Design review of a minibinder against a DUF2808 protein

A phenylalanine on a strand of the target, a DUF2808 domain-containing protein from Nostocales, marks this site. Leucine and valine extend the nonpolar surface around it, while the adjoining loops present acidic, amide and aromatic side chains. The binder has 67 residues and meets the site with two helices. All structures here are modelled, and all effects on binding are calculated from those models rather than measured.

Target sequence: MKNISRLSKAVLALSFGLCLLPISKTYAANTDVTVPLSARTTYNQTNVSTATYYFTVAVPASATKPLQQVTLTQIQGGENIEFDAQQSSAFVGTSDRAGENLPVAIASNPNQDNTVTIQFAQPLPPGQTVTIALKPYRNPAYEGFYLFNVKAAPVDQSTEGQSLGVAGLQFYQNDF

Starting binder: NKQYRYYYGKMKDMLRYMQRRLRRLQRMYKDPKTSRKTKRKIRKKMREVIRNIRIQRRNMRELKRKM

Structure prediction before any mutation:
Amino acid sequence: MKNISRLSKAVLALSFGLCLLPISKTYAANTDVTVPLSARTTYNQTNVSTATYYFTVAVPASATKPLQQVTLTQIQGGENIEFDAQQSSAFVGTSDRAGENLPVAIASNPNQDNTVTIQFAQPLPPGQTVTIALKPYRNPAYEGFYLFNVKAAPVDQSTEGQSLGVAGLQFYQNDF
Amino acid sequence: NKQYRYYYGKMKDMLRYMQRRLRRLQRMYKDPKTSRKTKRKIRKKMREVIRNIRIQRRNMRELKRKM
Repeated sequence: MKNISRLSKAVLALSFGLCLLPISKTYAANTDVTVPLSARTTYNQTNVSTATYYFTVAVPASATKPLQQVTLTQIQGGENIEFDAQQSSAFVGTSDRAGENLPVAIASNPNQDNTVTIQFAQPLPPGQTVTIALKPYRNPAYEGFYLFNVKAAPVDQSTEGQSLGVAGLQFYQNDF
Repeated sequence: NKQYRYYYGKMKDMLRYMQRRLRRLQRMYKDPKTSRKTKRKIRKKMREVIRNIRIQRRNMRELKRKM
């Protein structure tokens, strides 16, 4: 089977063929189906230390209150991925069509379930699409599929989140 | 629902990749030209791939229960 989307139009141009290792491709988020969230990585080889994971969240236009907090919890994978919060960021739009940077505070709770919390300085109105760019210290060492549960909370329910579903990334080892 | 089904399909594709990789390693192991030193390395890699396949199948079963 052939994985399509070798082309990402905008910011991921650095990951086309020029930045990829011999057997790997940037695994584009294949989300032509309408889902409220997606994930993709700039490098899908194990142990790479220069990857960025783009988690794109779409606020439904029917939402009655703006989102202000997003929480990612890793629920599957061969090891826990740790993120460099200070190098991580967020922006309006998608990785293909990136807009303005969004001020965020990003924190992890090492005592709680491999969870990363992204606090937006401004609430996100209904219909807003945002991308959270998380930088791992390194890609995991074990190949396999890595799933994240994604919760979002409105401004007046900041202590409670509702699930937006799951997003996944794949990582591959080379042979010898 | 749609998200779980989507990722279940992706996980299935990755399982097939792992199985092809295992078959490739098995062919290399059986090759008469492969040295004893290289056969030891191949056996170690095959054990890693078998473990990863087992984990992938478990994760796929867990995801399927949520569909």

At the start, Y7 in binder helix 1 lies against that phenylalanine, target F145, and its strand neighbours. Farther along, binder R21 forms salt bridges with target E143 and D175. Helix 2 reaches target Q76, Y142, L147 and F176. Every mutation below is in the binder, and each trial builds on the running best and is compared with it.

Trial 1 makes M18W+E62N, and predicted binding is much weaker. In helix 1, M18 rests against target E143; the tryptophan keeps that contact, hydrogen bonds to E143 and reaches target G144. In helix 2, E62 only grazes target Q76, and the asparagine has no lasting partner. Hydrogen bonds also appear elsewhere, so the contacts do not explain the loss.

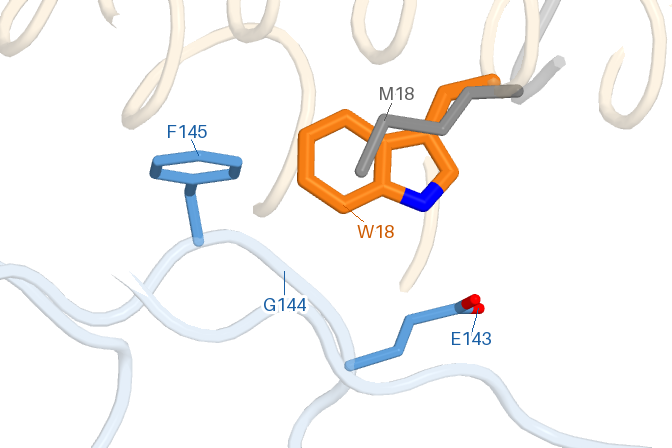
M18W beside target E143, G144 and F145, with the old side chain gray, the new one orange and target residues blue. These views use one predicted model apiece and draw its polar contacts as dashes; the discussion ignores those that don't recur across predictions.

Trial 2, R21I+R24E in helix 1, is strongly disfavored by the calculation. Isoleucine touches target F176 but gives up the salt bridges to target E143 and D175 and a hydrogen bond to the target N174 backbone. The binder shifts, and its M28 and I42 leave target F176. Position 24 has no regular contact either way, though both mutations remove positive charge, which probably suits these acidic loops poorly.

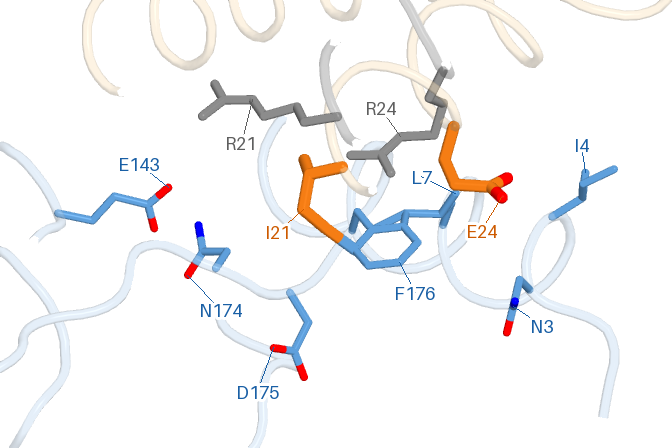
R21I+R24E with target residues including E143, N174, D175 and F176.

With D13F+Y17H+R21L in trial 3, predicted affinity is lower. All lie in helix 1, where position 13 stays out of the interface. Binder Y17 had covered target Y172 and R21 had paired with the target's acids, whereas the histidine and leucine merely brush target D175. Either loss could matter, and a new contact between binder I55 and target Y142 apparently does not compensate.

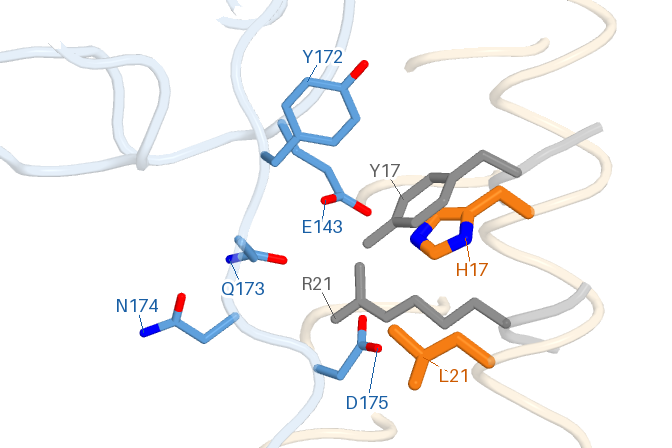
Y17H+R21L near target E143, Y172, Q173, N174 and D175.

Trial 4 introduces Y7H+Y17D, and the modelled interaction gets weaker. Binder Y7 spans target F145, L147 and V166 through G168, hydrogen bonding to the G168 backbone. The smaller histidine bonds to the target V166 backbone instead and no longer reaches F145 or G168. Aspartate at 17 loses target Y172. Reduced aromatic coverage at both positions is a plausible cause.

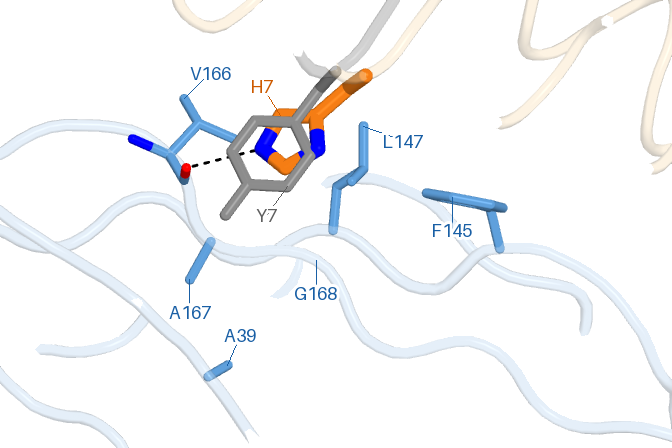
Y7H against target F145, L147, V166, A167 and G168.

In trial 5, Y7A+Q56R is predicted to diminish binding greatly. The variant cannot be placed reliably on the target, so its contacts are unknown. Binder Q56 in helix 2 only skims target F145, while Y7 covers a broad patch of the strands. Losing that ring is the likelier cause, although the arginine's effect cannot be separated.

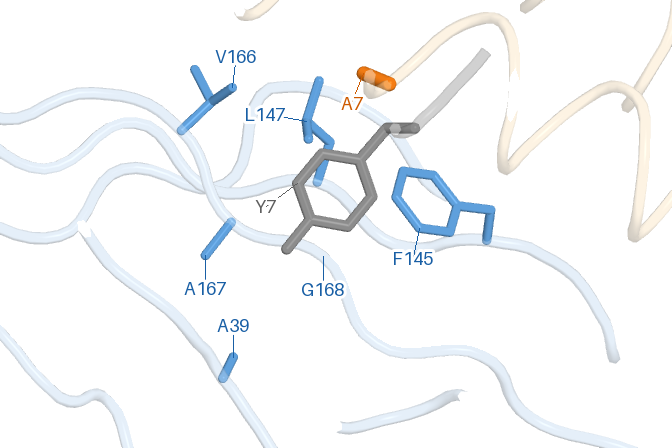
Y7A with target F145, L147 and V166 through G168.

Trial 6 makes K10R+T34S+I55V, and predicted binding is stronger. In helix 1, K10 leans on target Y27 and F145; arginine keeps F145, leaves Y27 and hydrogen bonds to target Q170. Its longer reach and guanidinium group may suit a spot where a ring adjoins an amide. Position 34 in the binder's loop and 55 in helix 2 have no consistent contacts before or after, but could contribute indirectly. All three mutations enter the running best.

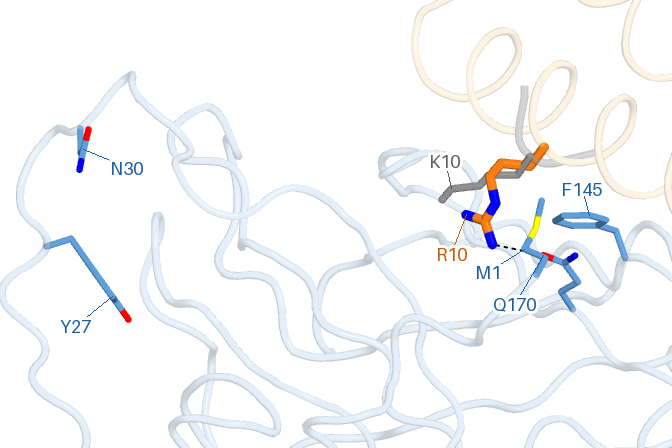
K10R among target Y27, N30, F145 and Q170.

Trial 7 makes Q3N+Y4I+L63F, and predicted affinity is far lower. At the beginning of helix 1, asparagine preserves Q3's hydrogen bond to the target V166 backbone, its packing moving from target G165 to V166. Isoleucine at 4 loses the tyrosine's contact with V166. In helix 2, phenylalanine at 63 retains target L147 and adds Q76. Thinner packing by helix 1 or excess bulk at 63 could be responsible.

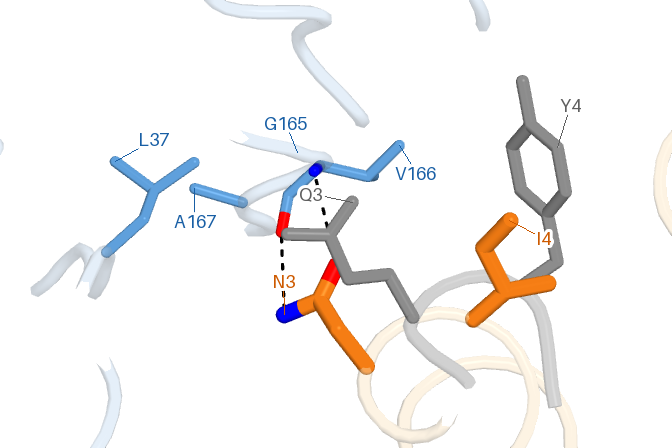
Q3N+Y4I near target G165, V166 and A167, with the old binder laid onto the new pose.

For I42Y+L63Y in trial 8, the modelled interaction gets much weaker. Both put a large ring in place of an aliphatic side chain in helix 2. Position 42 loses target F176, position 63 still meets target L147, and binder M14 comes away from target F145. The tyrosines may fit these nonpolar contacts less well than the compact originals.

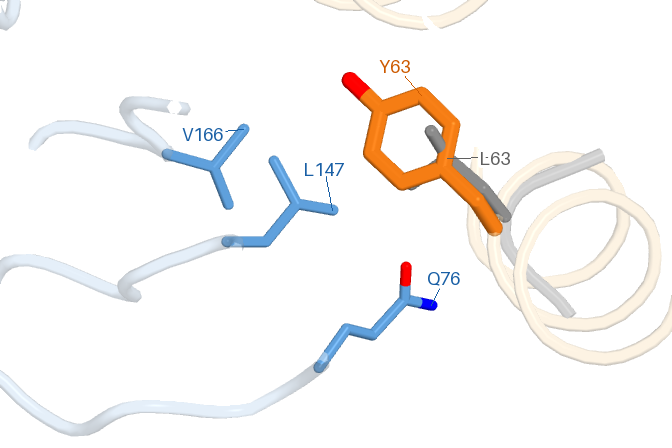
L63Y beside target Q76, L147 and V166, with the old binder superimposed on the new pose.

Trial 9, Y7W+K45P, is disfavored by the calculation. Tryptophan covers the same strand residues as tyrosine, with its hydrogen bond moving from the backbone of target G168 to that of V166. Proline removes K45's bond to the target N174 backbone and, lacking an amide hydrogen, may distort helix 2. Binder E48 gains target Q173, but binder Y4 and L63 lose their contacts with target V166 and L147.

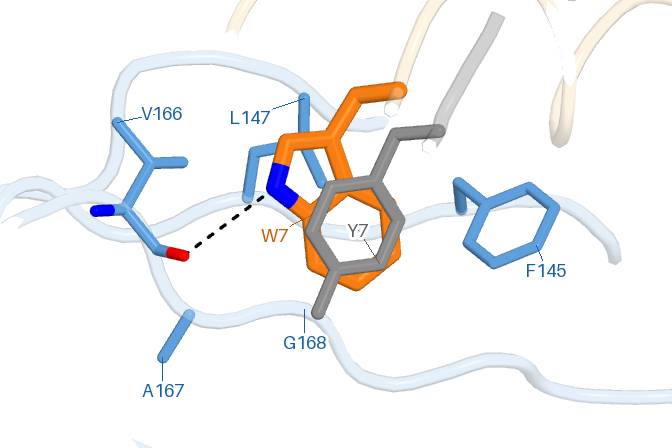
Y7W over target F145, L147, V166, A167 and G168.

With Y17M+R21E+E62H in trial 10, predicted binding is far weaker. No dependable bound arrangement emerges. In the running best, Y17 lies against target Y172, R21 pairs with target E143 and D175, and E62 hydrogen bonds to target Q76. Glutamate at 21 would face acids with a negative charge of its own, making repulsion a likely contributor.

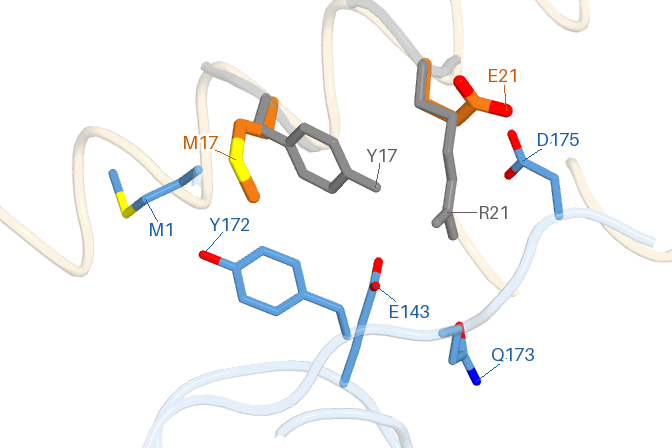
Y17M+R21E near target E143, Y172, Q173 and D175, with the variant laid onto the earlier pose.

Trial 11, M14H+K45R, is predicted to boost binding. In helix 1, M14 sits among target E143, G144, F145, Q170 and Y172. Histidine gives up F145 but keeps most of this packing and hydrogen bonds to E143 and Q170, suggesting that a polar ring suits the partly polar surroundings. Arginine at 45 keeps the bond to the target N174 backbone and settles against target Q173 and D175, while binder E48 gains a bond to Q173. The pair is carried forward.

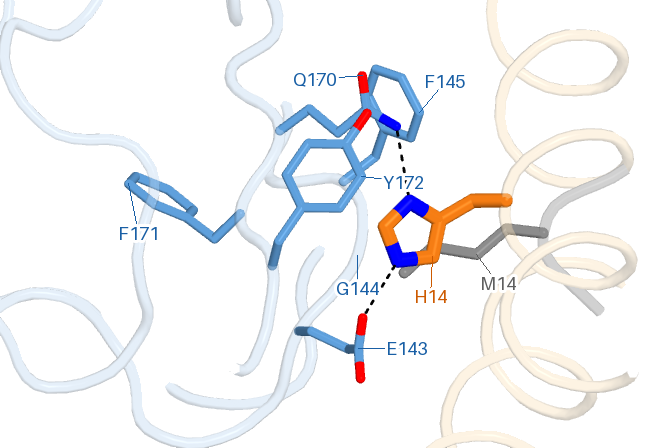
M14H among target E143, G144, F145, Q170 and Y172.

In trial 12, R45K+N59V, predicted affinity is higher. The restored lysine still bonds to the target N174 backbone and touches D175. Farther along helix 2, valine trades N59's backbone hydrogen bond with target Q76 for packing against Q76 and G77. Binder M11 now reaches target L147, binder V55 meets target G78, and binder N52 redirects its bond with target E143 to that residue's backbone. A small nonpolar side chain may let the helix sit more snugly, though the reversion could also help. This becomes the running best.

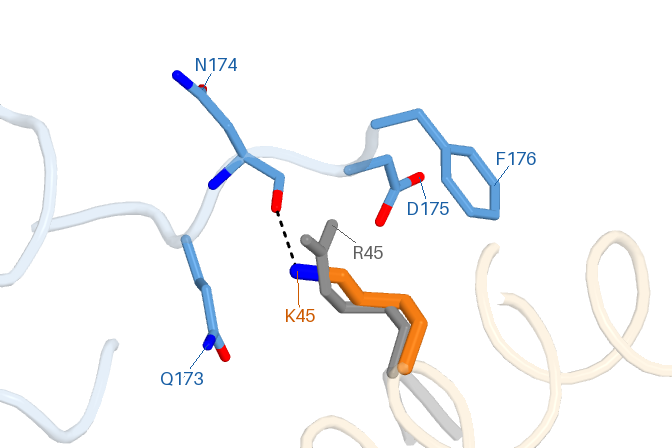
R45K beside target Q173, N174, D175 and F176.

Trial 13 makes Y7W+N52D, and predicted binding is essentially unchanged. Tryptophan again covers the strands and bonds to the target V166 backbone. In helix 2, aspartate preserves N52's bonds to target Q173 and the E143 backbone, but brings a like charge close to E143. Other contacts come and go, with binder R10 losing its bond to target Q170. Both mutations may be tolerated, or their effects may cancel. Neither is kept.

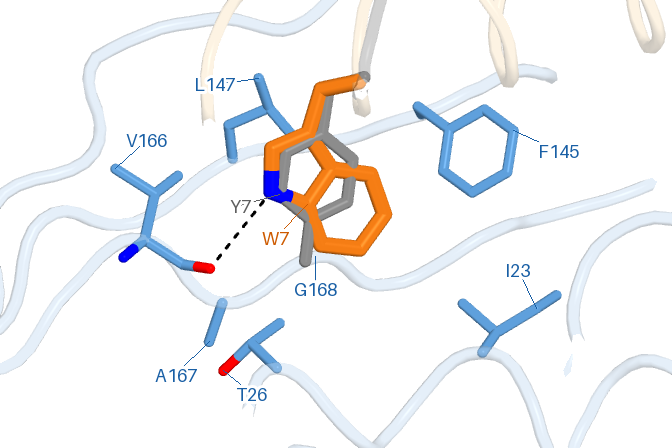
Y7W with target F145, L147 and V166 through G168, the old binder overlaid on the new pose.

With Y7L+L63N in trial 14, the modelled interaction gets far weaker. Leucine at 7 holds only target V166 and cannot replace the tyrosine's hydrogen bond. Asparagine at 63 loses target Q76 and L147. Both helices thus release target L147, probably leaving the nonpolar patch poorly covered. The bonds from binder H14 to target E143 and from binder R58 to the target G78 backbone also disappear.

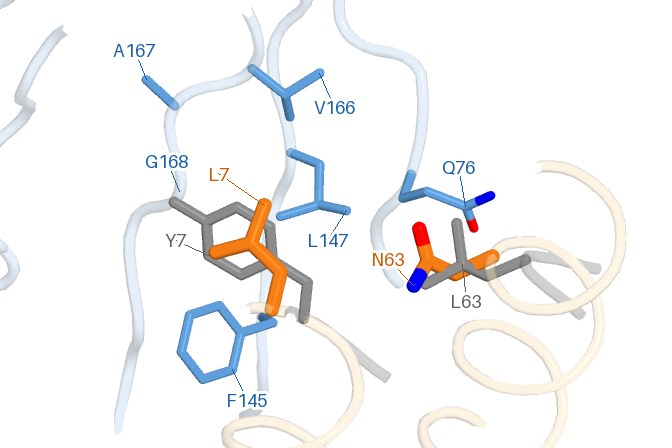
Y7L+L63N facing target Q76, F145, L147 and V166 through G168.

Trial 15, Y7F+V59F, is heavily disfavored by the calculation. Phenylalanine at 7 retains the strand packing but has no hydroxyl to bond with the target G168 backbone. At 59, the ring contacts target Q76 through G78, while binder V55, R58 and L63 lose contacts with that same stretch. The missing bond, crowding of helix 2, or both may account for the drop.

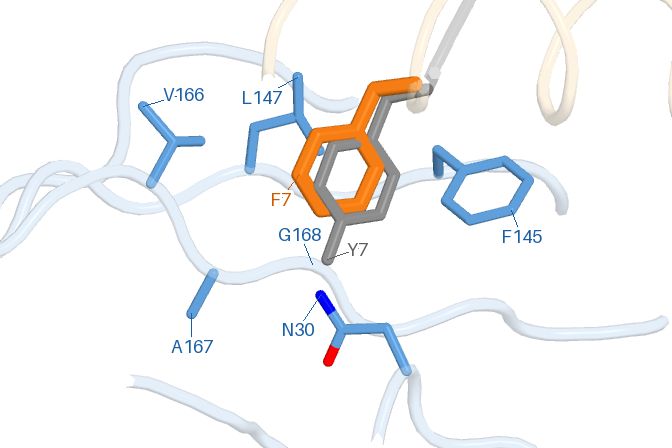
Y7F against target F145, L147, V166, A167 and G168.

For Y6H+N52K in trial 16, predicted affinity is much lower. The model finds no trustworthy placement for this variant. In the running best, Y6 of helix 1 has no persistent partner, whereas N52 bonds to target Q173 and the E143 backbone. Lysine might seem a match for the nearby acid, but it is probably too long to reproduce those bonds.

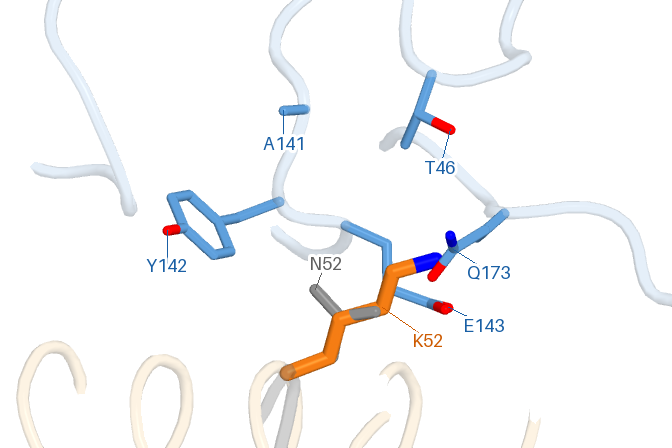
N52K near target A141, Y142, E143 and Q173, with the variant placed on the earlier pose.

In trial 17, H14T+N52W is predicted to diminish binding sharply. The bound position is again too uncertain to read new contacts. Both original side chains hydrogen bond to target E143, one from each helix. Threonine may be too short to bridge target E143 and Q170, and tryptophan too bulky for the asparagine's place.

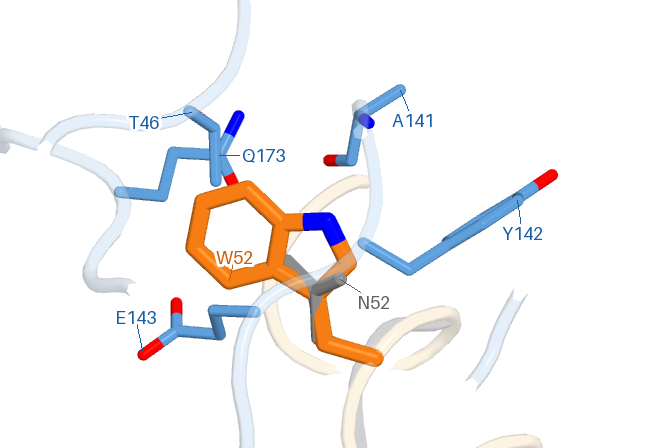
N52W near target A141, Y142, E143 and Q173, with the variant overlaid on the earlier pose.

The best design overall comes from trial 12 and differs from the start by K10R+M14H+T34S+I55V+N59V. Its predicted binding is far stronger than the starting binder's, and its interface is modelled with confidence.

Final binder: NKQYRYYYGRMKDHLRYMQRRLRRLQRMYKDPKSSRKTKRKIRKKMREVIRNIRVQRRVMRELKRKM

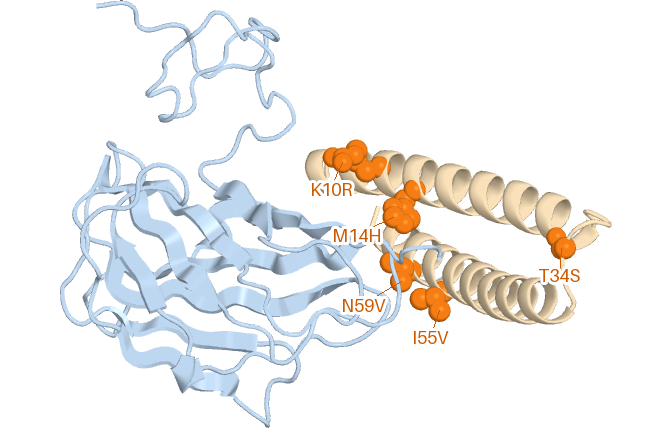
The whole final complex, with the target pale blue, the binder pale orange and side chains that differ from the start as orange spheres.

On the target's strands, the predictions favor a large aromatic side chain at binder position 7 that covers target F145, L147 and V166 and donates a hydrogen bond to the backbone. Tyrosine does this, and tryptophan may be an alternative. Binder Q3, Y4, M11 and L63 complete the surrounding packing.

Toward the acidic loops, they favor arginine at binder position 21 to pair with target E143 and D175, arginine at 10 and histidine at 14 to reach target Q170, and a short polar residue at 52 for target Q173 and the E143 backbone. Lysine or arginine at 45 bonds to the target N174 backbone. The favored designs also keep binder Y17 on target Y172 and binder I42 on target F176, and the best sets a compact valine at 59 against target Q76 and G77.

The calculations argue against shrinking binder position 7, removing or reversing the charge at 21, placing long or bulky residues at 52, putting proline at 45, and adding large rings at 18, 42, 59 or 63, even where those rings make new contacts. Because every trial combines mutations, each of these preferences remains an inference.